Biochemist: Which surface of the target does this minibinder cover?

Structural biologist: The target is a ParE-like toxin domain protein from a bacterial type II toxin-antitoxin system. The 93-residue binder covers its N-terminal strand and neighbouring helices, a hydrophobic patch bordered by basic side chains. All the structures and binding changes here are computed, with none measured.

Biochemist: The target sequence is: MKTSFKRPFAQYVKKATKPLRLAIEDEVEMICETPEIGELKAGDLADVRVYKFRFNQQEYLIAYRSPTRNTPVEFMIIDFYQIGTHENFYDKLKQYLRHDKNPREI

The starting binder is: GESLRERAIQARSNVVDAPDEELLAAVQAFADAARAYLVEEFGLDRSPEEVVEAAKEAVRESYEGDPSIFFELMGNEEALLNFLIEKIREALQ

Computed backbone of the complex, before any changes:
């Protein structure tokens, strides 16, 4: 299993408090063990899953994509796009996914 | 004042914080700062182009791989800098 942490996710994790960062790590590990745990989205967010968890009485969302169930485990890569609270989460995610094609070319 | 190490730490932080349209420039600035530090600290003698390509790969690797290593690195800016500098050194050997 391989992972990829996109910049909105990484930037949020960098600025998170240590307790929150540890909680996010635990939930990322859960997603890696069971990629289907998040709710599969449709429309503009086709193939994106969103997983919800609570920490310190606040609900957090993690947006990610995983290969289909037919992908051999050695080729599975889980792309983590975004983490945050509910406010503007989906609008920010849609904006990121539309713009990701150009600025990420290193 | 700013040591070369402190400049590299700031330049790496700028890569993490850069908006998408500034990301390539931030990686270029990180490569310049890392080269200056590696020249001073270890006597590195490589072309700027070699350092830029190594820095791009090291930055990419900081966001990929084992989740537990990622969270350790993101929680400690100095550890992440050391990781990136070491990856650049390895790529240039």
């Amino acid at each position: 299993m391989k992972t990829s942490f996109k910049r909105p996710f990484a930037q949020y994790v960098k600025k998170a408090t240590k307790p929150l960062r540890l909680a996010i790590e635990d939930e990322v590990e859960m997603i890696c063990e069971t990629p289907e745990i998040g709710e599969l989205k449709a429309g503009d967010l086709a193939d994106v899953r969103v997983y919800k968890f609570r920490f310190n009485q606040q609900e957090y969302l993690i947006a990610y994509r995983s290969p289909t169930r037919n992908t051999p485990v050695e080729f599975m890569i889980i792309d983590f796009y975004q983490i945050g609270t509910h406010e503007n989460f989906y609008d920010k995610l849609k904006q990121y996914l539309r713009h990701d094609k150009n600025p990420r070319e290193i | 004042g700013e040591s070369l190490r402190e400049r590299a730490i700031q330049a790496r932080s700028n890569v993490v914080d850069a908006p998408d349209e500034e990301l390539l420039a931030a990686v270029q600035a990180f490569a310049d700062a890392a080269r200056a530090y590696l020249v001073e600290e270890f006597g590195l003698d490589r072309s700027p182009e070699e350092v830029v390509e190594a820095a791009k790969e090291a930055v990419r690797e900081s966001y990929e791989g084992d989740p537990s290593i990622f969270f350790e690195l993101m929680g400690n800016e100095e550890a992440l800098l050391n990781f990136l500098i070491e990856k650049i050194r390895e790529a240039l050997q």

In the binder's helix 5, L81 has no steady target contact. Is L81I predicted to bind tighter, looser or the same?

Structural biologist: Much looser. I81 makes no steady contact either, and binder V16 stops packing against target Q11. A beta-branched side chain may disturb the binder's own helix packing.

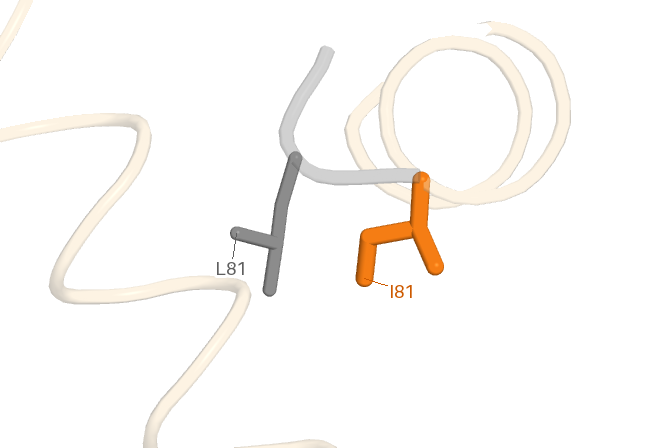
L81I with no target residue near enough to draw; close-ups show old side chains in gray, new ones in orange and target residues in blue. The close-ups each come from a single predicted structure, whose polar contacts are dashed; some don't hold up in repeat predictions, and the text doesn't count them.

Biochemist: F70, in helix 4, rests on target F5, F9, A10 and V13. Is F70H a gain, a loss or neutral?

Structural biologist: A large predicted loss, and the binder can't be placed with confidence. Histidine is probably too polar for that hydrophobic patch.

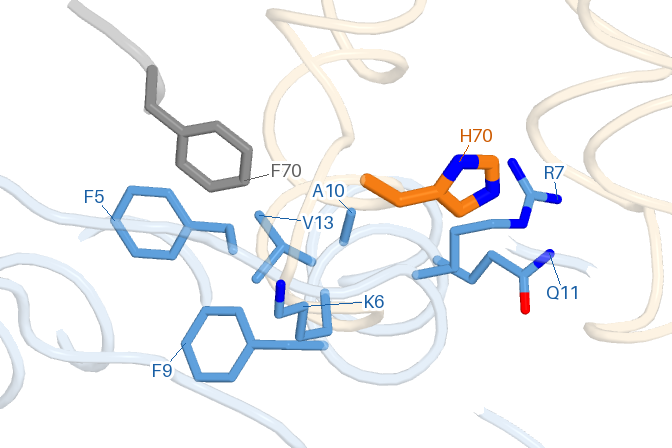
F70H, overlaid on the earlier pose, near target F5, F9, A10 and V13.

Biochemist: G75, also in helix 4, grazes target R21. What's the effect of G75L?

Structural biologist: Strongly negative for predicted binding. No reliable pose emerges; leucine may need room that glycine doesn't.

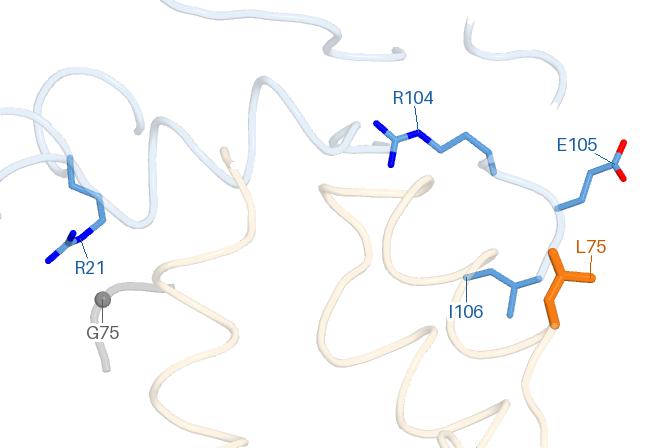
G75L, overlaid on the earlier pose, near target R21 and I106.

Biochemist: Loop residue A18 hydrogen-bonds through its backbone to target R7. Y63, in helix 3, pairs backbones with target F5 and touches A10. What is A18W with Y63V likely to do?

Structural biologist: Sharply diminish predicted binding. The mutant's placement is uncertain, and I can't separate the added bulk from the lost ring.

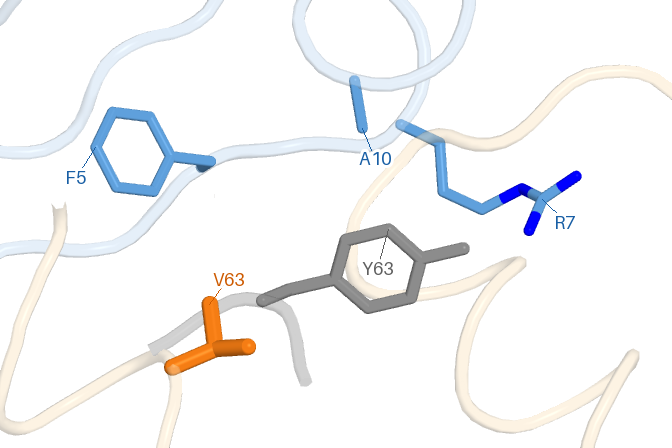
Y63V, overlaid on the earlier pose, near target F5, R7 and A10.

Biochemist: K56, in helix 3, touches target I106, while P67, in helix 4, sits against target T3, F5 and V28. Do we lose affinity with K56V and P67L?

Structural biologist: Yes, predicted affinity falls steeply, with no dependable pose. Proline may shape the start of helix 4, but either mutation could be responsible.

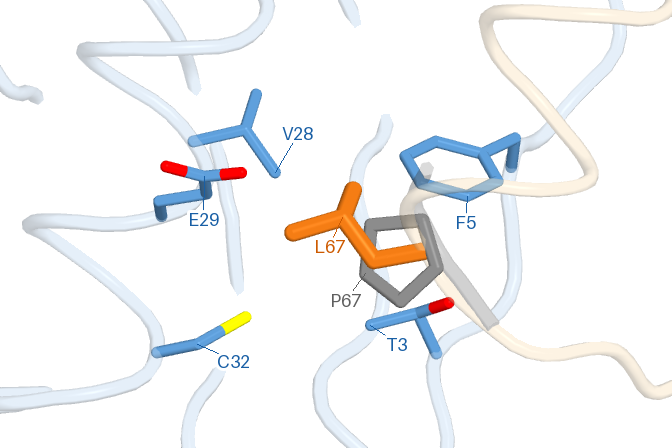
P67L beside target T3, F5 and V28.

Biochemist: Binder E21, in helix 2, has no steady contact, and loop residue E64 brushes target T3 and S4. Your verdict on E21D with E64R?

Structural biologist: Much looser in the prediction, with no clear placement. Such marginal contacts don't explain it.

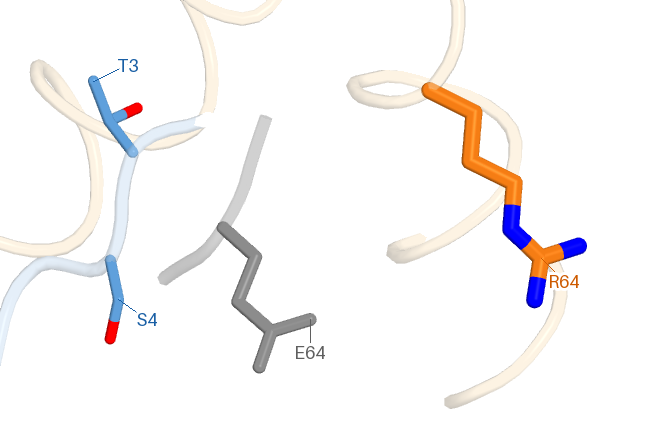
E64R, overlaid on the earlier pose, near target T3 and S4.

Biochemist: F71, in helix 4, nestles among target F5, F9, V13, R21, I24, E25 and V28. How would you label F71Y?

Structural biologist: A large predicted loss, leaving the pose unresolved. Burying the added hydroxyl in a mostly nonpolar pocket is probably costly.

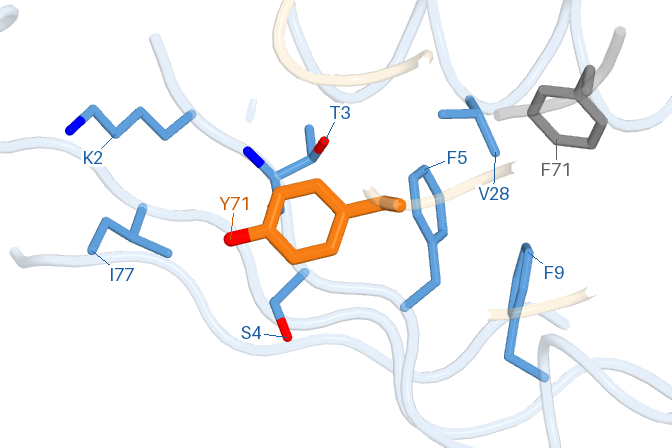
F71Y, overlaid on the earlier pose, near target F5, F9 and V28.

Biochemist: Binder E21 lacks a steady partner, and loop residue D66 just reaches target T3. What's the effect of E21S with D66S?

Structural biologist: Strongly positive for predicted binding, so this mutant becomes the current lead. Neither serine adds a contact, though binder Y63 now leans on target R7. Removing negative charge or changing local backbone preferences might help, but neither mutation can be credited alone.

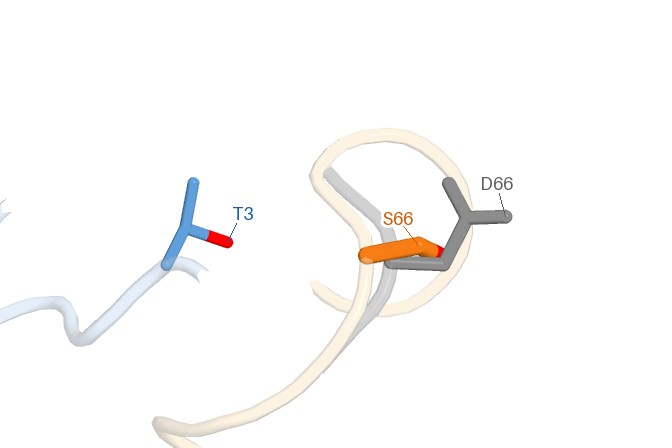
D66S beside target T3.

Biochemist: F70 covers the hydrophobic patch, and E77, in helix 5, forms a salt bridge with target K14. What is F70S with E77L likely to do?

Structural biologist: Greatly weaken predicted binding, with no trustworthy pose. The ring and the bridging charge both go, and either could matter.

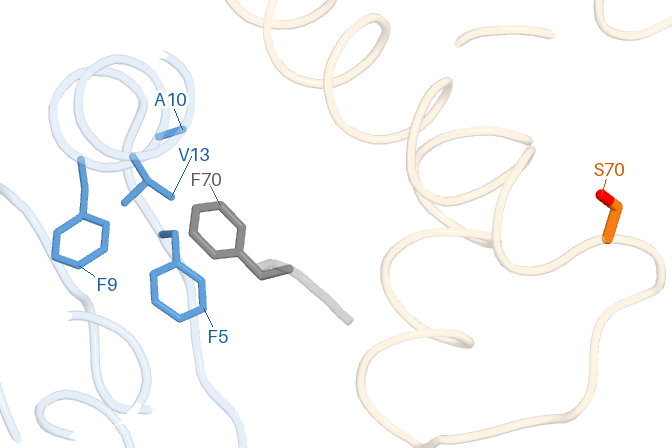
F70S, overlaid on the earlier pose, near target F5, F9, A10 and V13.

Biochemist: V16, in helix 1, packs against target Q11 and K14. In the current lead, its backbone and A18's both hydrogen-bond to target R7 and Q11. Does V16H with A18Y cost affinity?

Structural biologist: Yes, predicted affinity falls. Y18 keeps its backbone bonds, but H16 retains only the bond to target Q11. Losing valine's packing is a plausible cause, though it isn't isolated.

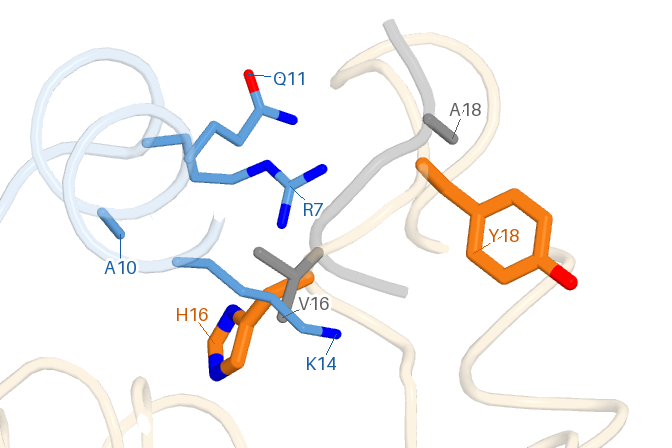
V16H and A18Y beside target R7, Q11 and K14.

Biochemist: E64 skims target T3 and S4. Is E64S tighter, looser or the same?

Structural biologist: About the same in the prediction, so it isn't carried forward. Serine skims the same residues, suggesting the glutamate contributes little.

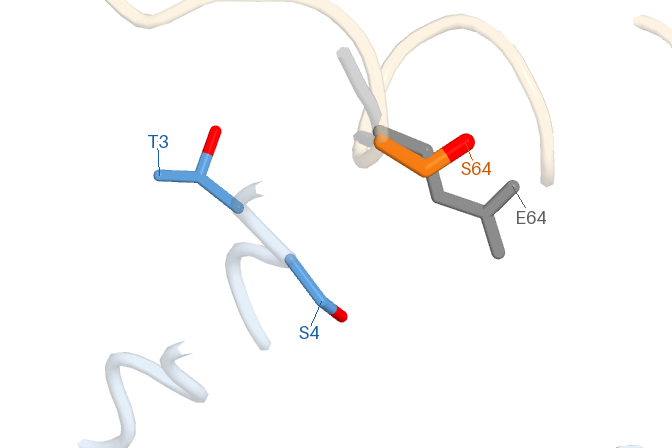
E64S beside target T3 and S4.

Biochemist: V27, in helix 2, lightly touches target I106, and F71 fills the pocket around target V13, I24 and V28. Is V27F with F71Y a gain, a loss or neutral?

Structural biologist: A large predicted loss, without a convincing pose. F71Y was damaging alone, so this says little about V27F.

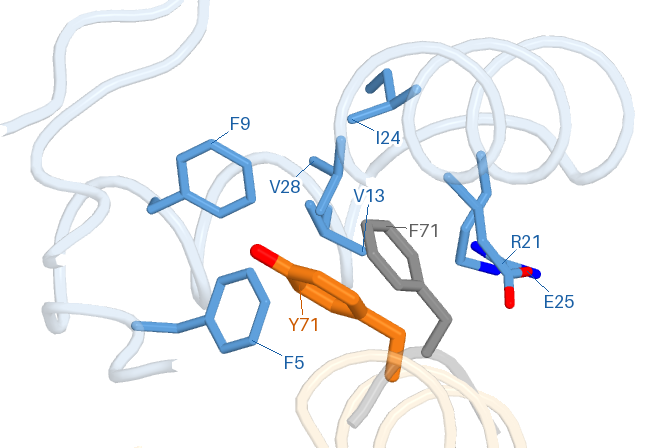
F71Y, overlaid on the earlier pose, near target V13, I24 and V28.

Biochemist: A18's backbone bonds to target R7 and Q11, and K56 lies against target I106. What's the effect of A18V with K56M?

Structural biologist: Strongly negative, as modelled. The binder's position is too uncertain for contacts to explain why.

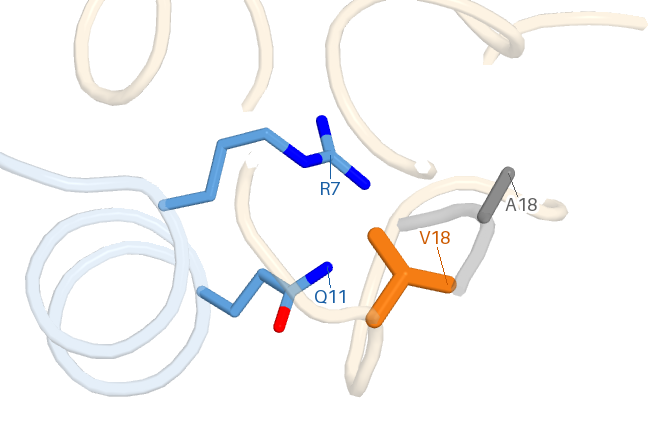
A18V, overlaid on the earlier pose, near target R7 and Q11.

Biochemist: V16 engages target R7, Q11 and K14, while M74, in helix 4, covers target A10 and V13. What is V16E with M74E likely to do?

Structural biologist: Diminish predicted binding considerably. E16 loses the bond to target R7 and the packing on Q11, and E74 loses target A10. Other contacts shift, and a new salt bridge from binder E64 to target R104 doesn't compensate. A carboxylate against target V13 is probably unfavorable, though both mutations may contribute.

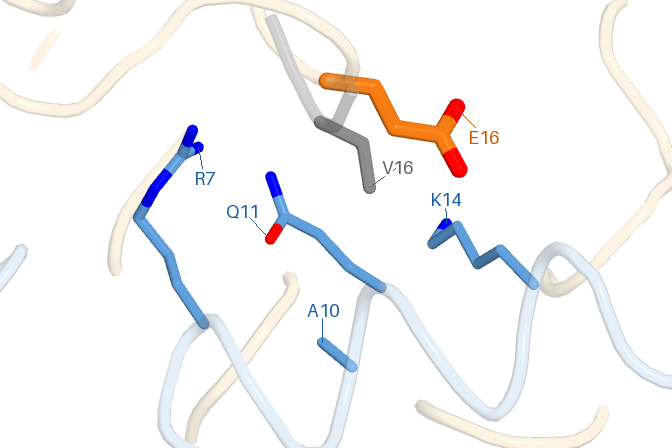
V16E beside target R7, Q11 and K14.

Biochemist: L23, in helix 2, touches target R7 and I106, and F71 occupies its pocket. Do we lose affinity with L23Y and F71Y?

Structural biologist: Yes, predicted affinity drops sharply. Y23 keeps leucine's partners, but Y71 holds only target V13, I24 and E25, losing F5, R21 and V28. That fits a hydroxyl keeping the ring from seating fully.

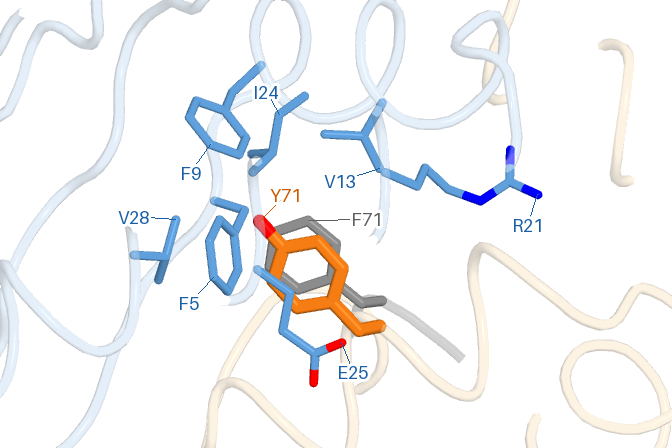
F71Y beside target F5, V13, I24, E25 and V28.

Biochemist: F70 lies on target F5, F9, A10 and V13. What's the verdict on F70W?

Structural biologist: Much looser, by prediction. Tryptophan reaches the same residues, but binder F71 loses target R21 and binder M74 loses target V13. The larger ring may displace its neighbours, so size seems to matter alongside polarity.

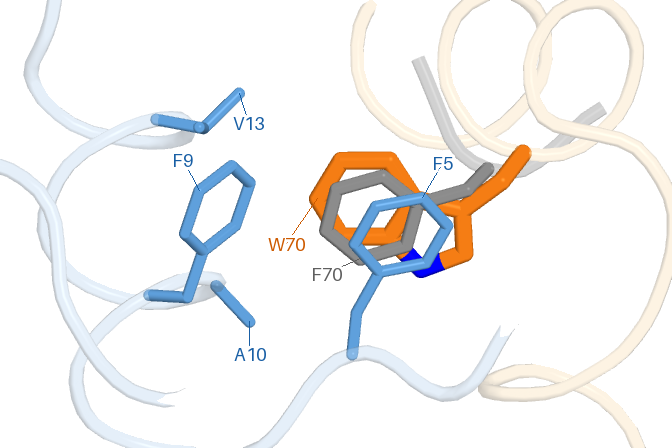
F70W beside target F5, F9, A10 and V13.

Biochemist: V16 meets target R7, Q11 and K14, and P67 meets target T3, F5 and V28. How would you label V16A with P67A?

Structural biologist: A large predicted loss. A16 has no steady contact, while A67 packs only against target F5, with a backbone bond to T3. Alanine is probably too small at one or both sites.

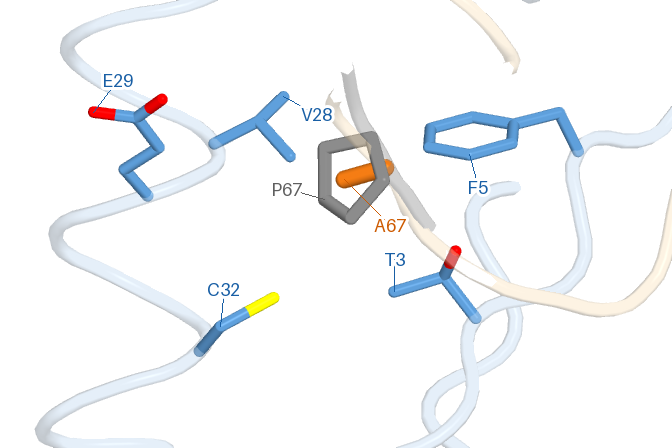
P67A beside target T3, F5 and V28.

Biochemist: Y63 pairs with target F5's backbone and rests on R7 and A10, while F71 sits in its pocket. What's the effect of Y63I with F71Y?

Structural biologist: Strongly negative for predicted binding, with no settled pose. F71Y could account for that, so the cost of Y63I is unclear.

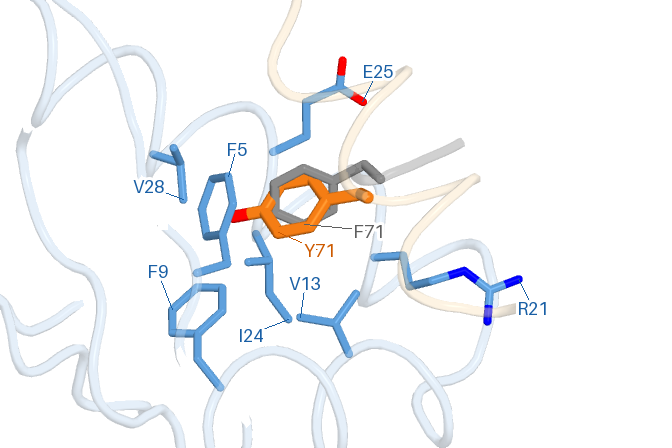
F71Y with target F5, V13, I24 and V28.

Biochemist: R12, in helix 1, has no steady target contact. What is R12A likely to do?

Structural biologist: Enhance predicted binding, making this the current lead. A12 has no steady contact either, and binder V16 loses its backbone bond to target R7, so the contacts don't explain the gain. Removing a positive charge might ease repulsion from the target's basic residues.

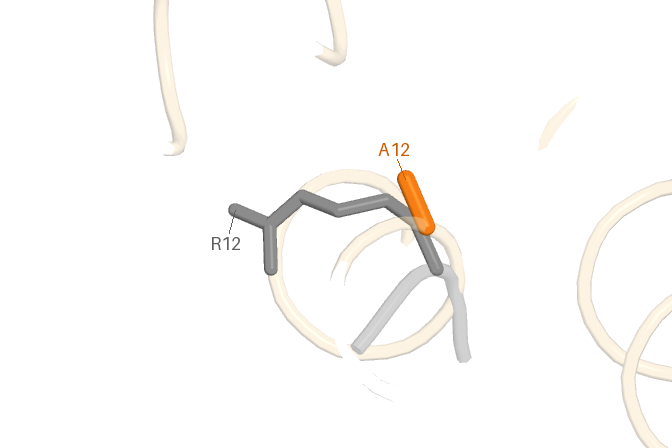
R12A, with no target residue near enough to draw.

Biochemist: Which design is best overall?

Structural biologist: The one carrying R12A, E21S and D66S, predicted to bind far better than the start, with a confidently modelled interface: GESLRERAIQAASNVVDAPDSELLAAVQAFADAARAYLVEEFGLDRSPEEVVEAAKEAVRESYEGSPSIFFELMGNEEALLNFLIEKIREALQ

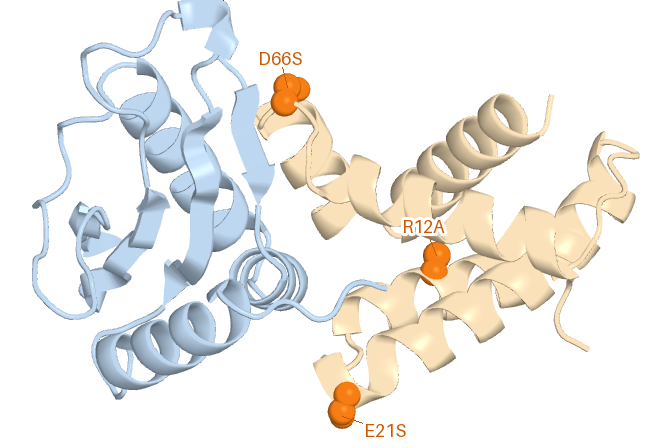
The final complex, with the target pale blue, the binder pale orange and the side chains changed by R12A, E21S and D66S as orange spheres.

Biochemist: So what does this target want from a binder?

Structural biologist: The predictions favor phenylalanine at binder positions 70 and 71, the first over target F5, F9, A10 and V13, the second against target V13, I24 and V28. Around them they favor nonpolar packing from V16, P67 and M74, and Y63 pairing with the target's strand, though those positions changed only in double mutants. At the rim of the final model, binder D17 and E77 form salt bridges with target K14, and binder D20 with target R7.

They disfavor a polar or larger side chain at 70, a hydroxyl at 71, leucine at 75 and isoleucine at 81. The predicted gains come from leaving the hydrophobic centre intact and replacing certain charged residues that have little or no target contact with small neutral ones, although that swap makes no clear difference at 64.